User: The target is an ion transport peptide-like protein from the spider superfamily Araneoidea, and the binder is a 71-residue minibinder.

Target sequence: MLYRAVLVFMMALQIVSCDPWEDKFESVGCKGKYDKYKMAHLERICDECYELYKEQDIHLDCRSHCFGSGTFFKCMESVALSELRKQQVLHSWDILRRVN

Starting binder: NEEEEEEAEEEFEEDVKLMKKFMKELKKYYENQIKEAGDSISDEEKKERKEHLERIGKRVMEDIKEKAEQN

Predicted structure:
Amino acid sequence: MLYRAVLVFMMALQIVSCDPWEDKFESVGCKGKYDKYKMAHLERICDECYELYKEQDIHLDCRSHCFGSGTFFKCMESVALSELRKQQVLHSWDILRRVN
Amino acid sequence: NEEEEEEAEEEFEEDVKLMKKFMKELKKYYENQIKEAGDSISDEEKKERKEHLERIGKRVMEDIKEKAEQN
């Protein structure tokens, strides 16, 4: 009896994700190396972009295809990034999308 | 009407322009990474990075065209 309850409990633990950033990584279609700080970098670009344009479509469009949409590219240009910040964002973008 | 069609055409042209600017920056980023890595990365890894850039460009253009067709 306890043996079956332990197996069900162990299987439930494997199914439940406790990291919301990894859920976001997967839901936006990223297939590279998961890194929550790099996810947060790109999410910040989209959030700052929304504050500039105030269009509801920006939230979804900016993140679509693992931040690989025309909206994300518009956001990169519209958010005034220093060259250092821009290279850091491009690095994060590459890691999240790179297979292997 | 003509105003809506003109606005859609201007949006598509702007998206292509933004995509080209982003791809230029991404190309610079990859070229710098390869240059700074020098001999510390393999020829296979250099080839994979260049092929990745090509796939990105194709995917981004497809996404822009898909958006234009939905509008």

What is the site like?

Model: It is mostly helical. The target's F73, M76, L90 and W93 form a hydrophobic patch, bordered by polar and charged residues including H65, K74, E77, E83, K86, H91, D94, R97 and R98. Two binder helices face it. All structures and outcomes here are model predictions, untested by experiment.

User: Each trial is compared with the template, the best design so far. The binder's L26 touches the target's W93, and its V60 touches F73. Does L26W with V60F reduce affinity?

Model: Yes, predicted affinity decreases, and the binder has no reliable placement. Two larger rings may crowd the patch, though neither substitution is isolated.

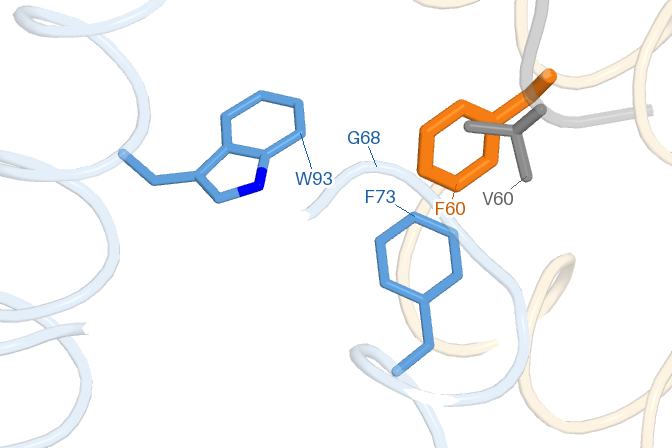
V60F overlaid on the template's pose near G68, F73 and W93, with the old side chain gray, the new one orange and target residues blue. Dashes in these pictures mark polar contacts in a single prediction; a bond that most other predictions lack is treated as absent in the text.

User: The binder's Y29 lies against the target's L90, H91 and D94, hydrogen-bonding to H91. Would Y29A be a step backward?

Model: Yes, modeled binding worsens and the pose becomes uncertain. Alanine probably leaves a gap, supplying neither the broad ring nor its hydroxyl.

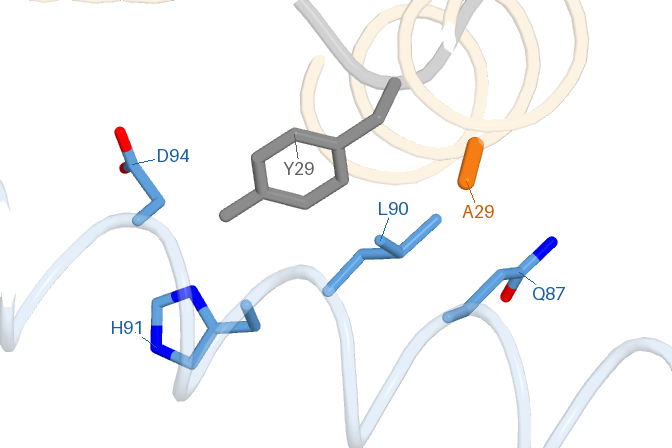
Y29A with target residues Q87, L90, H91 and D94.

User: The binder's F22 nestles among the target's F73, L90 and W93. Is F22L expected to enhance or reduce affinity?

Model: It is expected to reduce it, with no dependable pose. Leucine is hydrophobic too, but may fill this space less well than a flat ring.

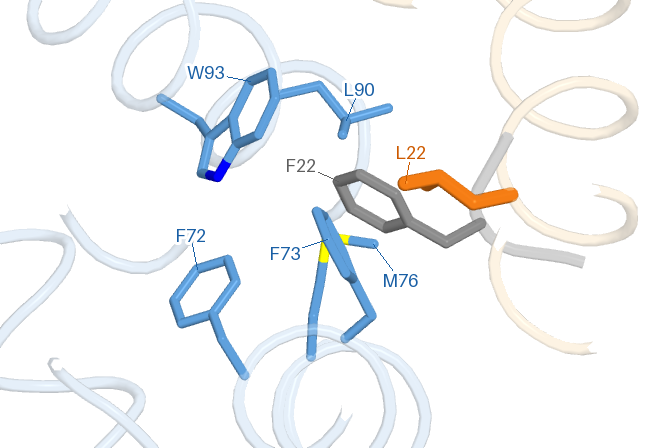
F22L with target residues F72, F73, M76, L90 and W93.

User: The binder's Y29 contacts L90, H91 and D94, while its E45 has no steady target contact. Does Y29R with E45S favor binding or disfavor it?

Model: The pair strongly disfavors it in the prediction, and the placement is unclear. Losing the tyrosine ring is a plausible cause, given Y29A, but E45S may contribute.

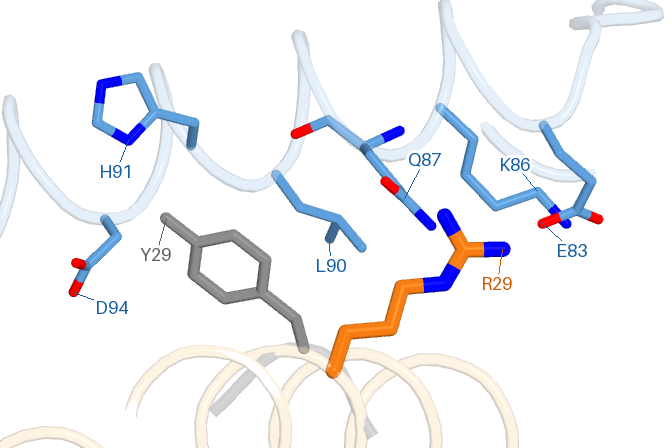
Y29R overlaid on the template's pose near target residues E83, K86, Q87, L90, H91 and D94.

User: The binder's D63 rests against H65 in a target loop. What does D63L do to binding?

Model: It weakens predicted binding and leaves the pose unresolved. A short, acidic side chain may suit this histidine better than a greasy one.

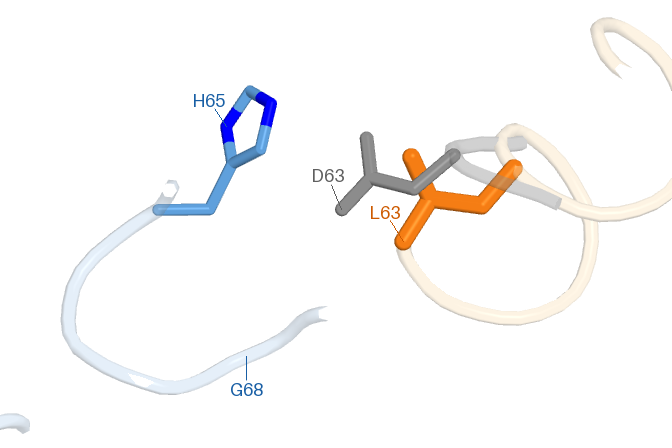
D63L overlaid on the template's pose near target residues H65 and G68.

User: The binder's L18 touches the target's K74 and E77. Is L18A an improvement or a regression?

Model: A large predicted improvement, so it becomes the template. A18 contacts F73 and K74. Elsewhere, the binder's E14 gains a salt bridge to K74, its D15 meets G70, and its L26 reaches L90. Removing a bulky group from between charged residues probably lets the first helix settle more snugly.

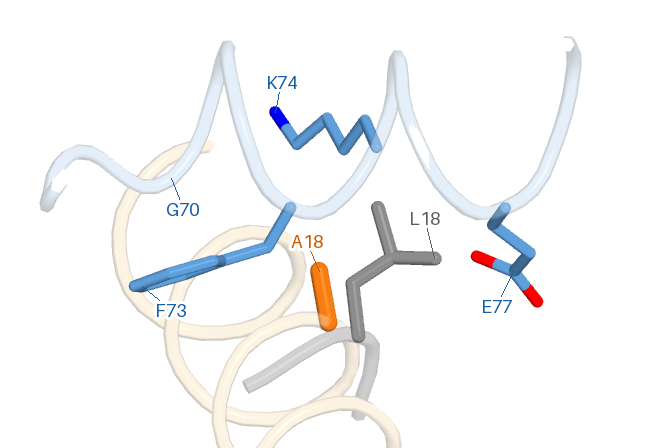
L18A with target residues G70, F73, K74 and E77.

User: The binder's E25 forms a salt bridge with the target's K86 but sits near the like-charged E83. Does E25L reduce affinity?

Model: Yes, computed affinity falls sharply. L25 still touches K86 but cannot pair with its charge, and the binder's L26 loses L90. The salt bridge apparently outweighs any repulsion from E83.

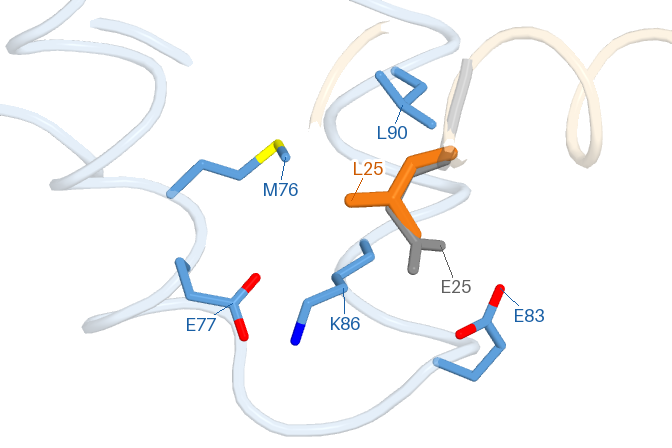
E25L with target residues M76, E77, E83, K86 and L90.

User: With the binder's D63 still against H65, would D63K be a step backward?

Model: Yes, a long one by the prediction. K63 finds no steady partner. The binder's L26 loses L90, while its E25 presses against K86 and approaches the like-charged E77. As with leucine, losing aspartate's fit beside H65 may unsettle the wider interface.

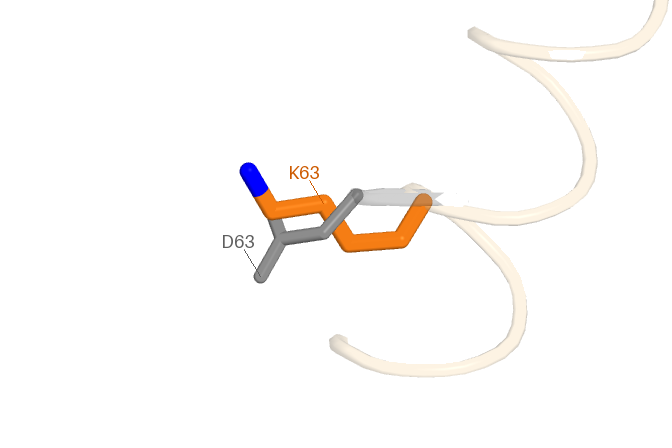
D63K with the old binder overlaid on the new pose, and no target residue near enough to draw.

User: The binder's L26 now contacts the target's L90. Is L26E expected to enhance or reduce affinity?

Model: It is expected to reduce it greatly, and no trustworthy pose emerges. Burying a carboxylate against the hydrophobic patch would likely be costly.

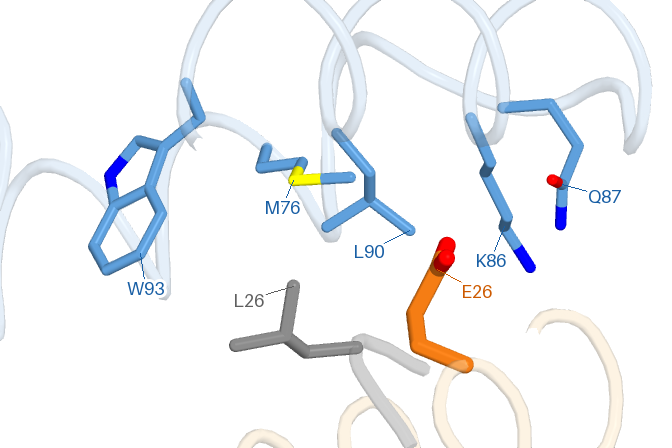
L26E overlaid on the template's pose near target residues M76, K86, Q87, L90 and W93.

User: The binder's I56 leans on the target's W93. Does I56Q favor binding or disfavor it?

Model: The prediction favors it, and it joins L18A in the template. Q56 keeps W93 and also touches R97, making a hydrogen bond. The binder's E25 gains L90 and its V60 gains W93, although its K21 loses the salt bridge to E77. Glutamine seems suited to this boundary, with carbons for the ring and an amide for the arginine.

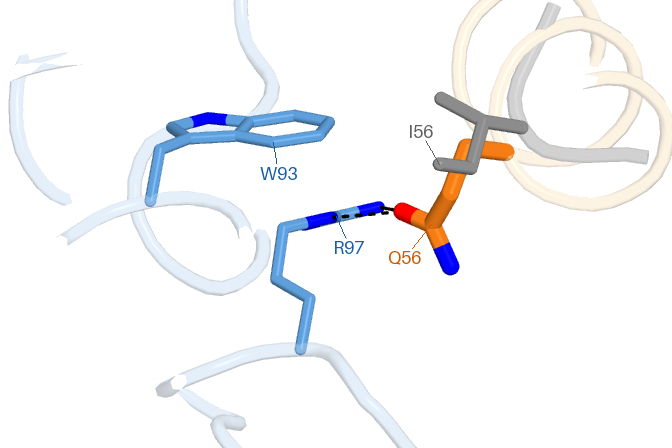
I56Q with target residues W93 and R97.

User: In this template, the binder's F22 touches F73, M76, L90 and W93. What does F22L do to binding here?

Model: It greatly weakens modeled binding. L22 trades M76 for F72 and keeps the others. The first helix seems to shift: the binder's A18 gains G70 and its M19 meets G68 and S69, but D15 loses G70, and both D15 and A18 lose K74. Leucine again looks like a poorer fit than the ring.

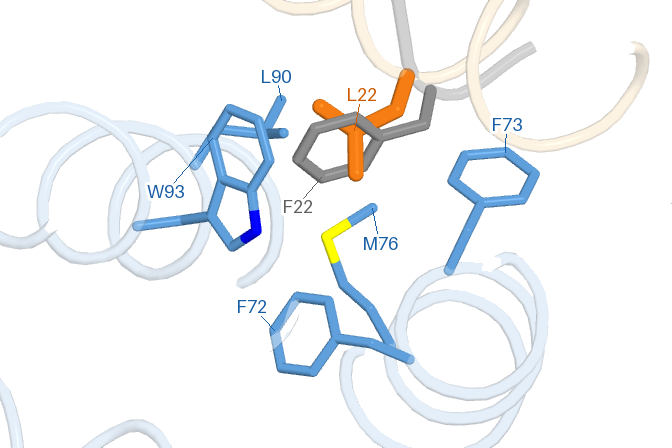
F22L with target residues F72, F73, M76, L90 and W93.

User: The binder's E14 makes a salt bridge with the target's K74. Is E14Q an improvement or a regression?

Model: Neither; it is predicted to perform on par, and the template stays. Q14 only grazes K74, suggesting that this peripheral salt bridge contributes little.

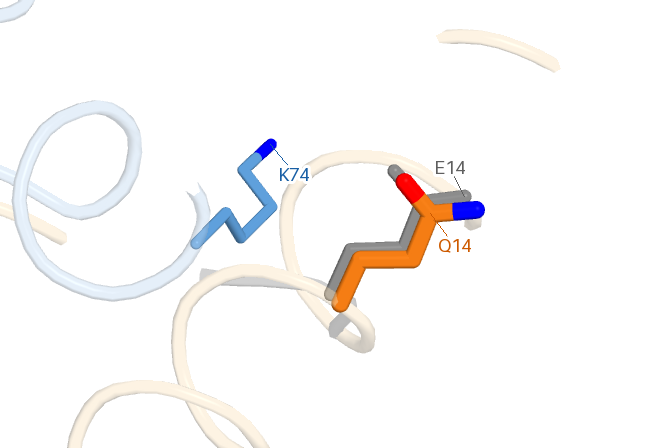
E14Q with target residue K74.

User: The binder's R59 only brushes the target's R97, and its I64 only brushes G70. Does R59Q with I64F reduce affinity?

Model: Yes, predicted affinity decreases. Q59 remains marginal, F64 lies against S69, G70 and F73, and the binder's E14 loses its bridge to K74. That loss alone seems insufficient, given E14Q, so the contacts leave this result unexplained.

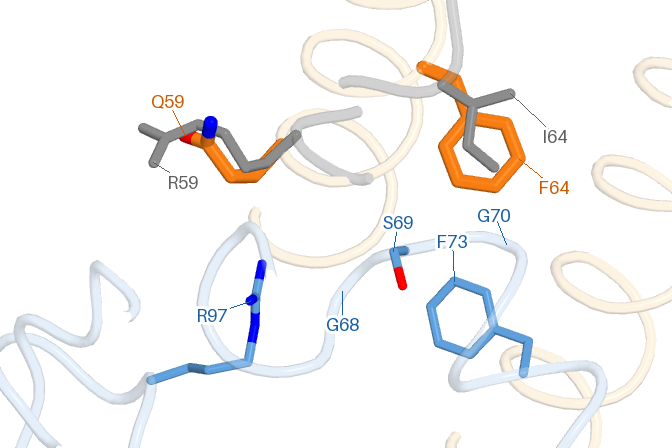
I64F and R59Q with target residues G68, S69, G70, F73 and R97.

User: The binder's F22 sits among F73, M76, L90 and W93. Would F22M be a step backward?

Model: Yes, computed binding worsens considerably. M22 keeps the same neighbors, but the binder's A18 loses F73, its E25 loses L90 and the K86 bridge, and its R59 nears the like-charged R97. A flexible chain may reach the same residues without bracing the interface as a rigid ring does.

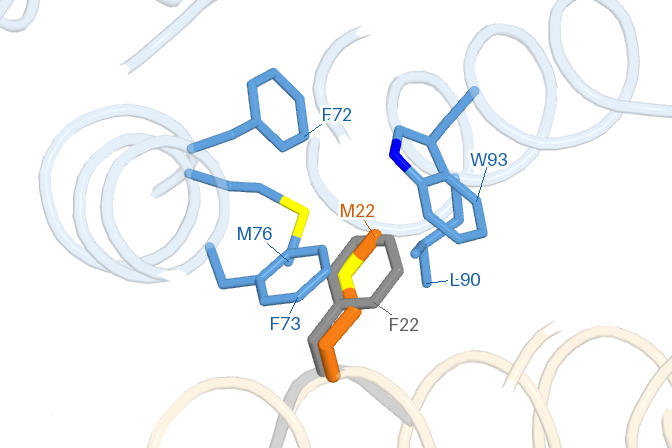
F22M with target residues F72, F73, M76, L90 and W93.

User: The binder's D15 touches G70 and forms a salt bridge with K74, while its Y30 touches and hydrogen-bonds to D94. Is D15T with Y30P expected to enhance or reduce affinity?

Model: It is expected to reduce it substantially, leaving the pose in doubt. The side chains making both polar links are gone, and proline may distort the first helix. Their separate effects are unknown.

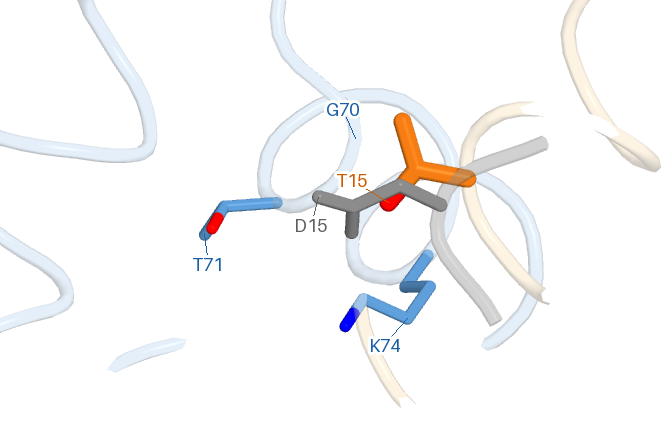
D15T overlaid on the template's pose near target residues G70, T71 and K74.

User: The binder's F22 occupies the hydrophobic patch, and its D63 touches H65. Does F22Y with D63E favor binding or disfavor it?

Model: The pair is predicted to disfavor it strongly. Y22 loses W93 and reaches E77 and K86, while E63 keeps H65 and forms a salt bridge with R97. Other binder contacts rearrange: K21 pairs with E77, M23 meets W93 and L26 meets D94, but A18 loses K74, and E25 and Y29 lose L90. The hydroxyl may draw the ring toward the polar rim, though either substitution could be responsible.

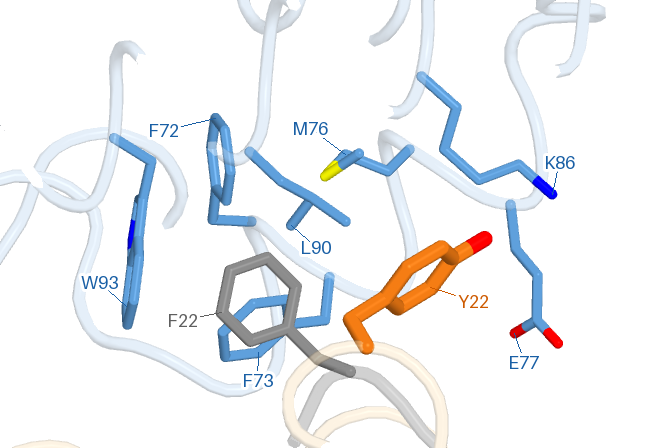
F22Y with target residues F72, F73, M76, E77, K86, L90 and W93.

User: The binder's K17 has no steady target contact, and its R49 lies near the target's like-charged R98. What does K17R with R49H do to binding?

Model: It strengthens predicted binding, and both substitutions enter the template. R17 forms a salt bridge with E77, and H49 hardly reaches R98. The binder's K28 pairs with E83, its Y29 meets Q87 and its Y30 hydrogen-bonds to R98, while E25 loses L90. Added attraction and relieved repulsion could both help, but neither is tested alone.

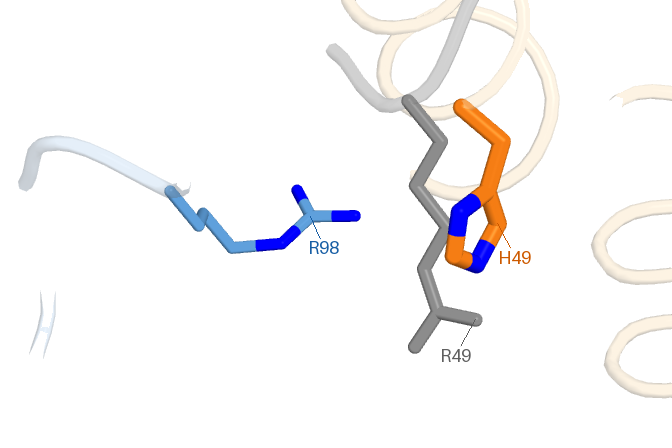
R49H with target residue R98.

User: The binder's K21 touches the target's E77, and its D63 touches H65. Is K21R with D63E an improvement or a regression?

Model: A predicted regression. Both keep their contacts and add salt bridges, R21 to E77 and E63 to R97. However, the binder's A18 loses F73, its E25 loses the K86 bridge, and its Y30 loses the hydrogen bond to R98. The new pairings may pull the binder away from a better fit, with neither substitution singled out.

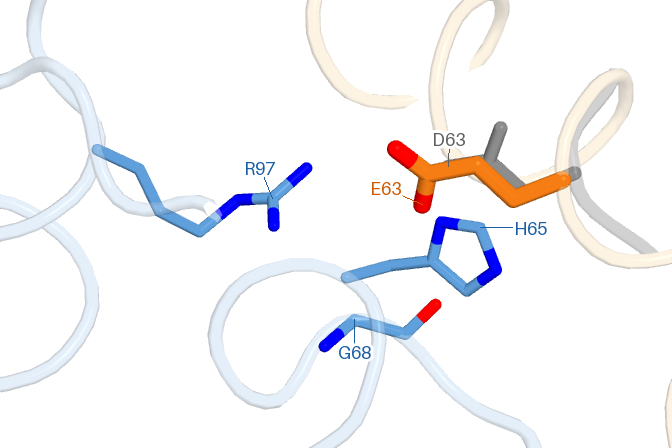
D63E with target residues H65, G68 and R97.

User: Which design comes out best overall?

Model: The one carrying K17R, L18A, R49H and I56Q. It is predicted to bind far better than the start, with a confidently modeled interface.

Final binder: NEEEEEEAEEEFEEDVRAMKKFMKELKKYYENQIKEAGDSISDEEKKEHKEHLERQGKRVMEDIKEKAEQN

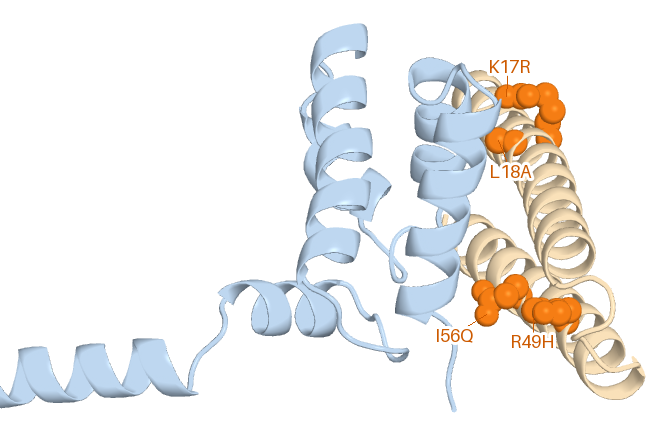
The final complex, with the target pale blue, the binder pale orange and side chains that differ from the start as orange spheres.

User: What does this target want from a binder?

Model: The predictions favor a close hydrophobic fit over the target's F72, F73, M76, L90 and W93. On the binder, that means phenylalanine at 22, supported by leucine at 26 and valine at 60, with a small alanine at 18. Tyrosine at 29 covers L90 and hydrogen-bonds to H91, while tyrosine at 30 links to D94 and R98.

Around the rim, they favor glutamate at 25 for the target's K86, glutamine at 56 for W93 and R97, and aspartate at 63 beside H65. Arginine at 17, facing E77, and histidine at 49, near R98, are supported only as a pair. The charge at 14 seems dispensable.

They argue against replacing the rings at 22 and 29, burying an acid at 26, or putting leucine at 25 or leucine or lysine at 63. Enlarging 26 and 60 together also fares poorly, as does the pair that puts proline in the first helix. Extra salt bridges are no guarantee of better predicted binding when existing contacts are lost.